Redesigning an antibody Fv against ThiS

The target was the sulfur carrier protein ThiS from Bacteroidales: MNITINDVPLTLPSGSMLSDALAAKEIKLSGIATALNGTVIPAGRRQSTPLSEGDKIVIIKAFYGG

The starting Fv, with heavy (HC) and light (LC) chains each numbered sequentially: VH: QVQLQESGPGLVKPSETLSLTCTVSGGSVSDSWYSWGWIRQPPGKGLEWIGSIDYSGSTYYNPSLKSRVTISVDTSKNQFSLKMNSMTAADTAVYYCARGIMVFVEGPSPAVGLYWSYWGQGTLVTVSS VL: QSALTQPPSVSGAPGQRVAISCTGSSAFDPDIFVVHWYQQLPRTAPKLLIYGNSRRPSGVPDRFSGSQSGTSASLVITGLQPEDEADYFCQSFDSSLDAYVFGTGTKVTVL

Computed backbone of the complex, before any changes:
């Protein structure tokens, strides 16, 4: 299936999760937020969030309060 | 339906420690969608964020208060708590607990923000001199 | 100190339009400026009114709208009603303070 991360195309096996997309691009996970199709997906849900054809992933430098 | 309720003493002596608890009902403090925060308002004045804790137990504090604030979670009681040391008259305020959510915003650069979707009714804490 | 400045008060007659500004200091990054708005009725807790610059939660009337440009945001109330008399606070994250900050607050008076 074909998805994008920050508008860069990526092809992954059917049934891949959001965490698989991040691992495939070797994304450093500390200090980031991720949005899937405009919805923020918290880090604790990345391994259980399935991807679909045409999904758009956006990586954002996350804010911390404090 | 999520509800938040603050509990704790209404009167604290100067130099003593404030302990407040927020009981969450209709939801879980361990829910990974949310953060849990403490915000205060001195009488007749504006709002000040004290700190927050996320589902993983990571804490975030206002740097102006960080040296004397601790926020913790008790998942077995579905509660989160505020401990604030060395209280002074300047700390007299209504203390609110609140549920935080991240939102994604399109723009020149993609951005996120944290907003407080539900608030407790607040509890007045007076520090007597 | 507050890094988000609001006018102390605005007023309007019933049915009129009022606008409340929220202006960030030069420390805010205009490309990632995200603002939320809260209404506080007398002697009550704040209530979420607008989030993510312009989004309304369920139950908030469409006469409330939010916008953002640069390091400024605006809350607009059209068709002003007596129950809109309250304090209004904006909120964002100030990276120079490393803190979530609330605006100085605006009292809306309905004449």
């Amino acid at each position: 299936m074909n998805i994008t991360i920050n508008d860069v195309p990526l092809t992954l096996p059917s049934g891949s999760m959001l965490s698989d997309a991040l691992a495939a691009k070797e994304i450093k996970l500390s200090g980031i937020a991720t949005a899937l199709n405009g919805t923020v997906i918290p880090a604790g849900r990345r391994q259980s969030t399935p991807l679909s054809e045409g999904d758009k992933i956006v990586i954002i430098k996350a804010f911390y309060g404090g | 339906q999520v509800q938040l309720q603050e509990s704790g003493p209404g009167l604290v002596k100067p130099s003593e420690t404030l302990s407040l608890t927020c009981t969450v009902s209709g939801g879980s403090v361990s829910d990974s969608w949310y953060s849990w925060g403490w915000i205060r308002q001195p009488p007749g004045k504006g709002l000040e964020w004290i700190g927050s804790i996320d589902y993983s137990g990571s804490t975030y504090y206002n740097p102006s208060l960080k040296s004397r604030v601790t926020i913790s979670v008790d998942t077995s009681k579905n509660q989160f708590s505020l401990k604030m040391n060395s209280m002074t008259a300047a700390d007299t305020a209504v203390y609110y607990c609140a549920r935080g959510i991240m939102v994604f915003v399109e723009g020149p650069s993609p951005a996120v923000g944290l907003y407080w979707s539900y608030w407790g009714q607040g509890t007045l804490v007076t520090v007597s001199s | 100190q507050s890094a988000l400045t609001q006018p102390p008060s605005v007023s309007g007659a019933p049915g009129q339009r009022v606008a409340i500004s929220c202006t960030g200091s030069s420390a805010f990054d205009p490309d990632i400026f995200v603002v939320h708005w809260y209404q506080q009725l007398p002697r009550t807790a704040p209530k979420l009114l607008i989030y993510g610059n312009s989004r309304r939660p369920s139950g908030v009337p469409d006469r409330f709208s939010g916008s953002q440009s640069g390091t400024s945001a605006s809350l607009v109330i059209t068709g002003l009603q007596p129950e809109d008399e309250a304090d209004y606070f904006c909120q964002s994250f100030d990276s120079s303070l490393d803190a979530y900050v609330f605006g100085t607050g605006t009292k809306v008076t309905v004449l």

Every structure and outcome here was computed, and none was measured in the lab.

Step 1 combined HC Y60→D, HC M102→R and LC F93→V. Following these substitutions, the complex was predicted to be far less stable. HC Y60 had rested against target Y64 and G65, HC M102 against target V40, and LC F93 against target F63 and Y64. The variant could not be placed reliably, leaving the cause unclear, and the starting design remained the template.

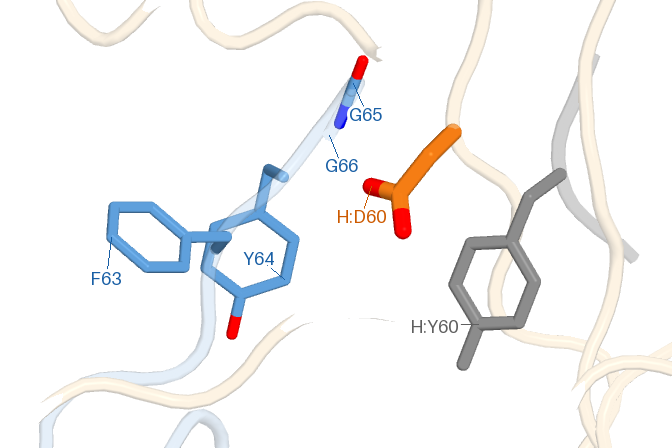
HC Y60→D near target F63 to G66, with the old side chain gray, the new one orange and the target blue. In every panel, a dashed line is a polar contact in that particular model; some don't hold up in repeat predictions, and the text doesn't count them.

Step 2 made HC S35→T, HC I101→K and LC Y100→L. The predicted affinity they conferred exceeded the template's. Neither HC position made steady target contact, before or after. LC Y100 had lain against target G65, whereas leucine only grazed target Y64. However, HC L114 now met that tyrosine, and HC V112 formed a backbone hydrogen bond to it, so the smaller leucine may have let the target's tail settle against the HC. All three substitutions entered the template.

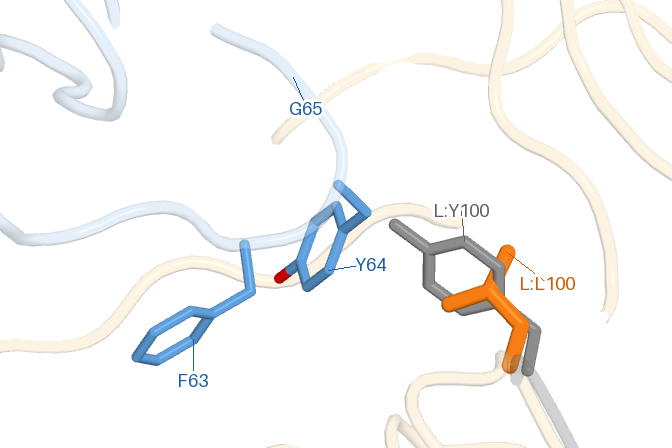
LC Y100→L beside target F63, Y64 and G65.

Step 3 paired HC M102→R with LC I32→H, a variant expected to keep roughly the template's affinity. Methionine had touched target V40 and Y64, while arginine kept only V40, perhaps through its hydrocarbon stem. LC position 32 still lacked steady contact. Neither substitution was kept.

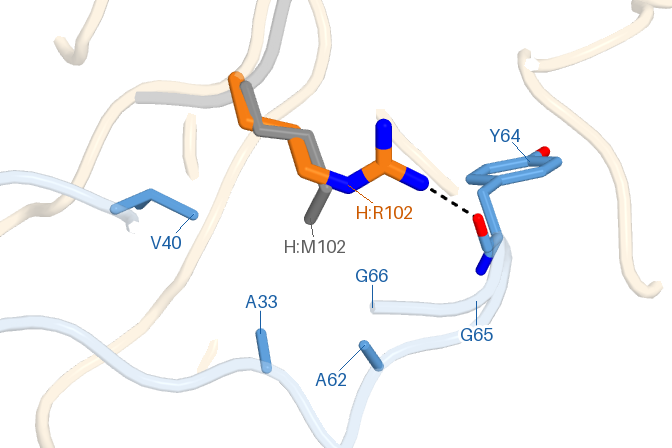
HC M102→R with target V40, Y64 and nearby residues.

Step 4 tried HC M102→L and HC F104→Y. Set against the template, the modelled affinity came out about even. Leucine retained target V40 and Y64, and tyrosine covered the same target patch as phenylalanine: A35, G38, V58 and I60. Similar chemistry apparently served this nonpolar surface similarly, and the template stood.

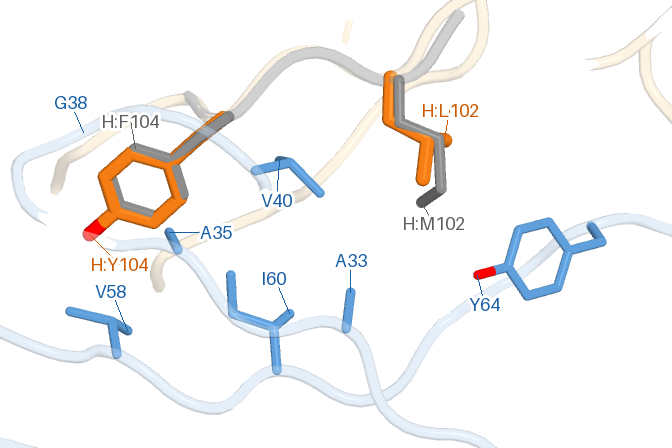
HC F104→Y and HC M102→L over target A35, G38, V40, V58, I60 and Y64.

In step 5, where HC Y55→W and LC D98→L were made, predicted affinity was roughly preserved. Tryptophan gave up a hydrogen bond to the target G44 backbone but spread onto A43, while leucine firmed up a faint contact with target F63. These effects may have cancelled, and neither substitution went forward.

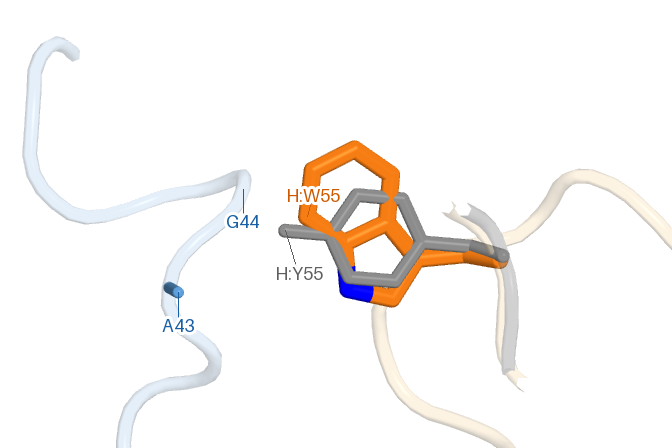
HC Y55→W beside target A43 and G44.

Following step 6's HC W33→R, HC Y60→A and HC V103→T, the modelled complex was far less stable. HC W33 had covered target I41, P42 and R45. Arginine lost I41 and put a positive charge near R45, probably repelling it. Alanine lost the tyrosine's contacts with target Y64 and G65, while threonine, like valine, only brushed target V40. All were discarded.

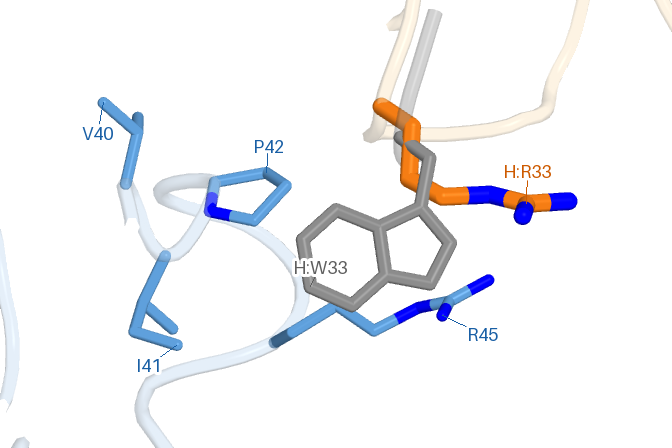
HC W33→R facing target V40, I41, P42 and R45.

Step 7 brought HC Y55→L and LC F93→V, and the computed affinity surpassed the template's. Leucine lost the tyrosine's hold on target G44, but HC S32 picked up contact there. Valine kept target F63 and Y64, and HC W49 and HC Y60 now reached F63 too, possibly because removing the LC ring made room. Both substitutions joined the template.

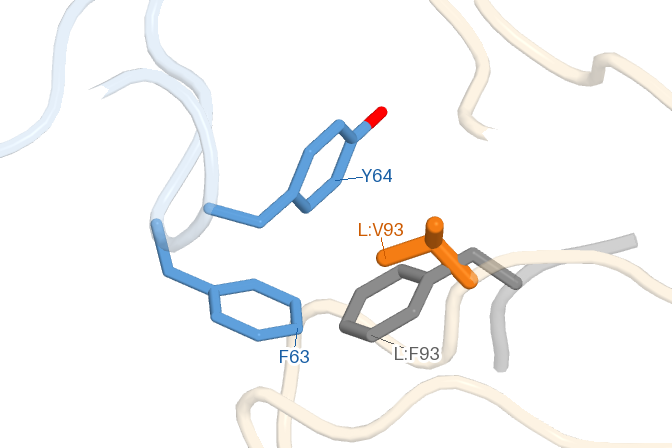
LC F93→V next to target F63 and Y64.

The step 8 variant, HC D31→G with HC W33→N, was predicted to lose a great deal of affinity. Glycine erased the salt bridge to target R45, and asparagine touched only target P42, losing I41 and R45. Removing both an opposite charge and a broad ring probably left that arginine poorly held. The pair was dropped.

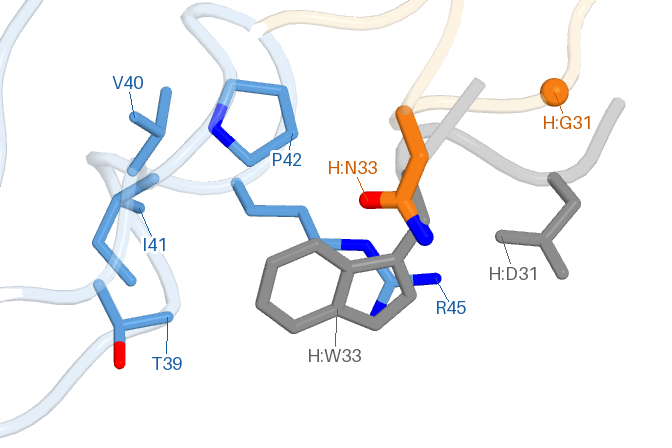
HC W33→N and HC D31→G near target I41, P42 and R45.

Step 9 made HC Y60→H and HC V112→Y. Predicted affinity came out far behind the template's. Histidine shifted from target F63 toward G65. The new tyrosine kept target A33 and I60 and added A62, but lost valine's contact and backbone hydrogen bond with target Y64. Its ring may have been too bulky, though the two effects could not be separated. Neither was retained.

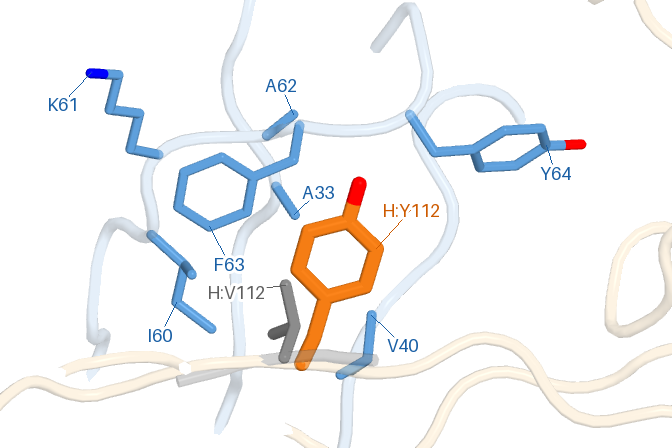
HC V112→Y among target A33, I60, A62 and Y64.

In step 10, with HC W33→F and HC F104→Y in place, computed affinity fell sharply. The smaller ring at HC 33 lost target I41, and tyrosine lost target V58. Since that tyrosine had been tolerated in step 4, suspicion fell more on removing the tryptophan, although the background differed. The template was unchanged.

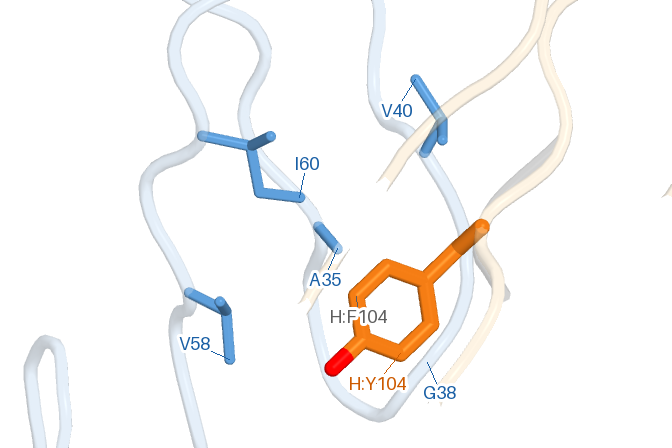
HC F104→Y over target A35, G38, V58 and I60.

Following HC Y60→R and HC L114→Q in step 11, the complex was predicted to be less stable. Both new residues still touched target Y64, but arginine lost target F63 and a hydrogen bond to the G66 backbone. HC V112 also lost its hydrogen bond to target Y64. Polar glutamine may have suited that ring less well than leucine. Both were set aside.

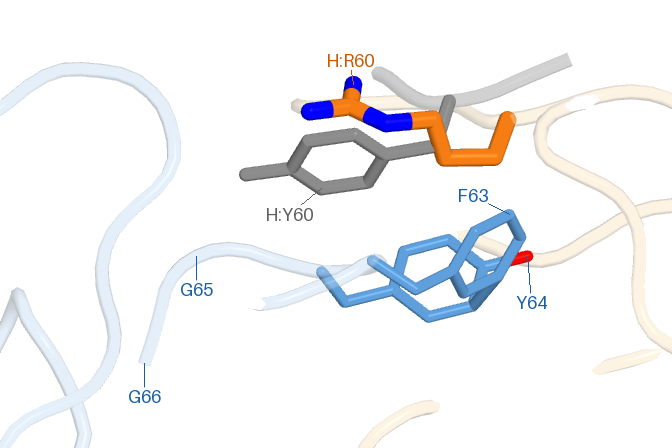
HC Y60→R alongside target F63 to G66.

Step 12 combined HC D54→T, HC Y60→S and HC P110→L, whose modelled affinity trailed the template's by a wide margin. Threonine newly grazed target G66, serine kept target F63 but lost Y64 and the G66 hydrogen bond, and leucine met target V58 as proline had. The contacts singled out no cause, and the template stood.

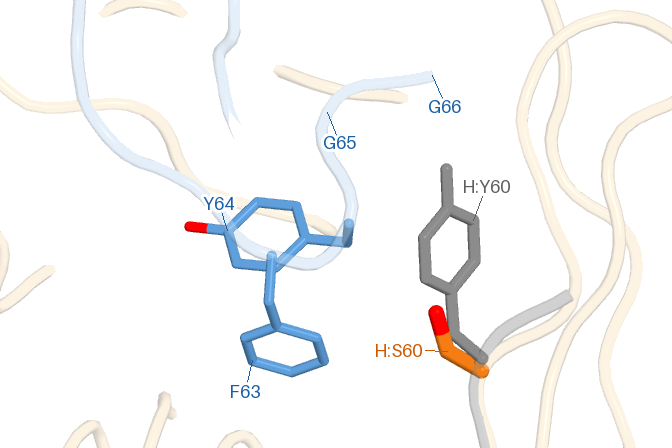
HC Y60→S near target F63 to G66.

The step 13 variant, HC L114→W with LC A99→L, was expected to lose affinity. Tryptophan still met target Y64, but HC M102 and HC V112 no longer nestled against that residue, suggesting that the larger ring crowded its neighbors. The LC substitution removed a faint contact with target F63. Neither went forward.

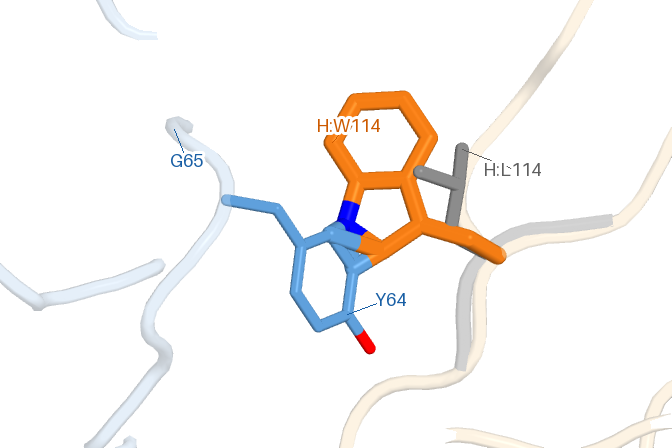
HC L114→W beside target Y64 and G65.

Step 14 tried HC M102→Q and HC F104→W. Against the template, predicted affinity came out far behind. Glutamine kept target V40 but lost Y64 and G65, while tryptophan traded target G38 for V40. HC W49 and HC Y60 both lost target F63. Because polar arginine had been tolerated at HC 102, tryptophan's bulk seemed the likelier cause. Both were dropped.

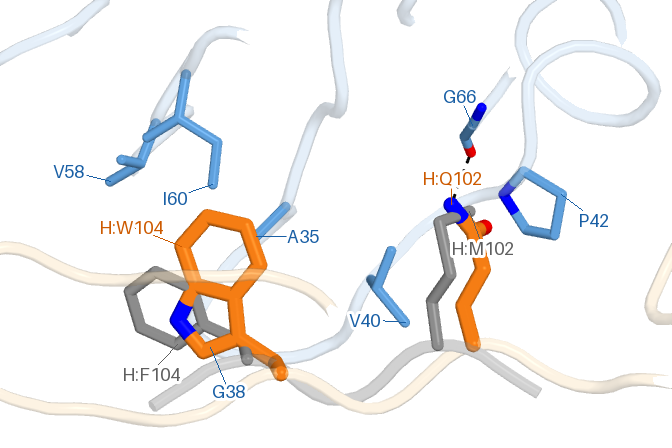
HC F104→W and HC M102→Q with target A35, G38, V40, V58 and I60.

In step 15, where HC S56→G and HC Y60→D were made, predicted affinity climbed. Unlike serine, glycine lightly touched target A43 and G44, and HC S58 gained target G66. Aspartate kept target F63 but lost Y64 and the G66 hydrogen bond. These contacts did not clearly explain the gain, though glycine's flexibility may have helped the loop adjust. Both entered the template.

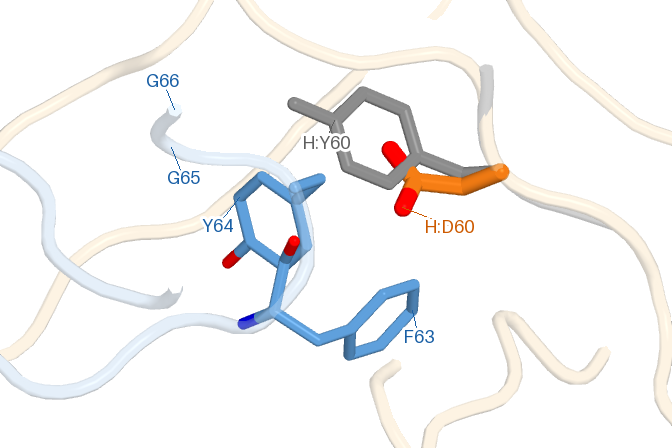
HC Y60→D alongside target F63 to G66.

Following step 16's HC G56→M, HC P110→V and HC V112→M, the computed complex was far less stable. The glycine had skirted target A43 and G44, the proline had met target V58, and the valine had sat among target A33, I60 and Y64. Crowding was plausible, but no dependable binding geometry emerged to show it. All were discarded.

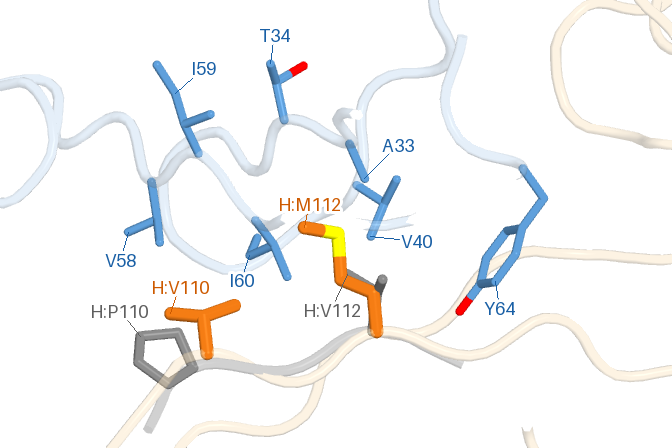
HC V112→M and HC P110→V laid onto the template's pose, near target A33, V58, I60 and Y64.

The best design came from step 15 and was predicted to bind far better than the start. It carried HC S35→T, Y55→L, S56→G, Y60→D and I101→K, plus LC F93→V and Y100→L.

Its sequence was: VH: QVQLQESGPGLVKPSETLSLTCTVSGGSVSDSWYTWGWIRQPPGKGLEWIGSIDLGGSTDYNPSLKSRVTISVDTSKNQFSLKMNSMTAADTAVYYCARGKMVFVEGPSPAVGLYWSYWGQGTLVTVSS VL: QSALTQPPSVSGAPGQRVAISCTGSSAFDPDIFVVHWYQQLPRTAPKLLIYGNSRRPSGVPDRFSGSQSGTSASLVITGLQPEDEADYFCQSVDSSLDALVFGTGTKVTVL

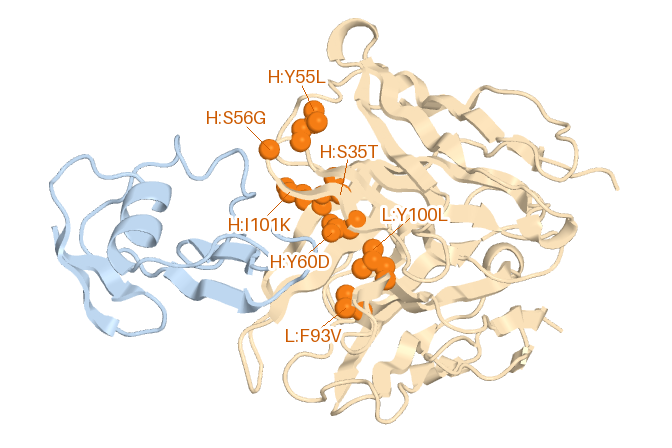
The final complex, with ThiS pale blue, the Fv pale orange and side chains differing from the start as orange spheres.

Against ThiS, the predictions favored an acid at HC 31 and a hydrogen-bonding serine at HC 32 for target R45, with tryptophan at HC 33 spanning target I41, P42 and R45. For the target's nonpolar strands, they favored a phenylalanine-sized ring at HC 104, proline at HC 110 and compact valine at HC 112. Around target F63 and Y64, they favored modest aliphatic side chains at LC 93, LC 100 and HC 114, supported by HC W49. HC 102 accepted methionine, leucine or arginine against target V40, and HC 60 could give up its ring for aspartate when HC 56 became glycine.

Designs fared worse in the predictions when they replaced HC W33, put positive charge near target R45, or added bulk through tryptophan at HC 104 or HC 114 or a larger residue at HC 112. Since substitutions always came in groups, each single-position preference remained an inference.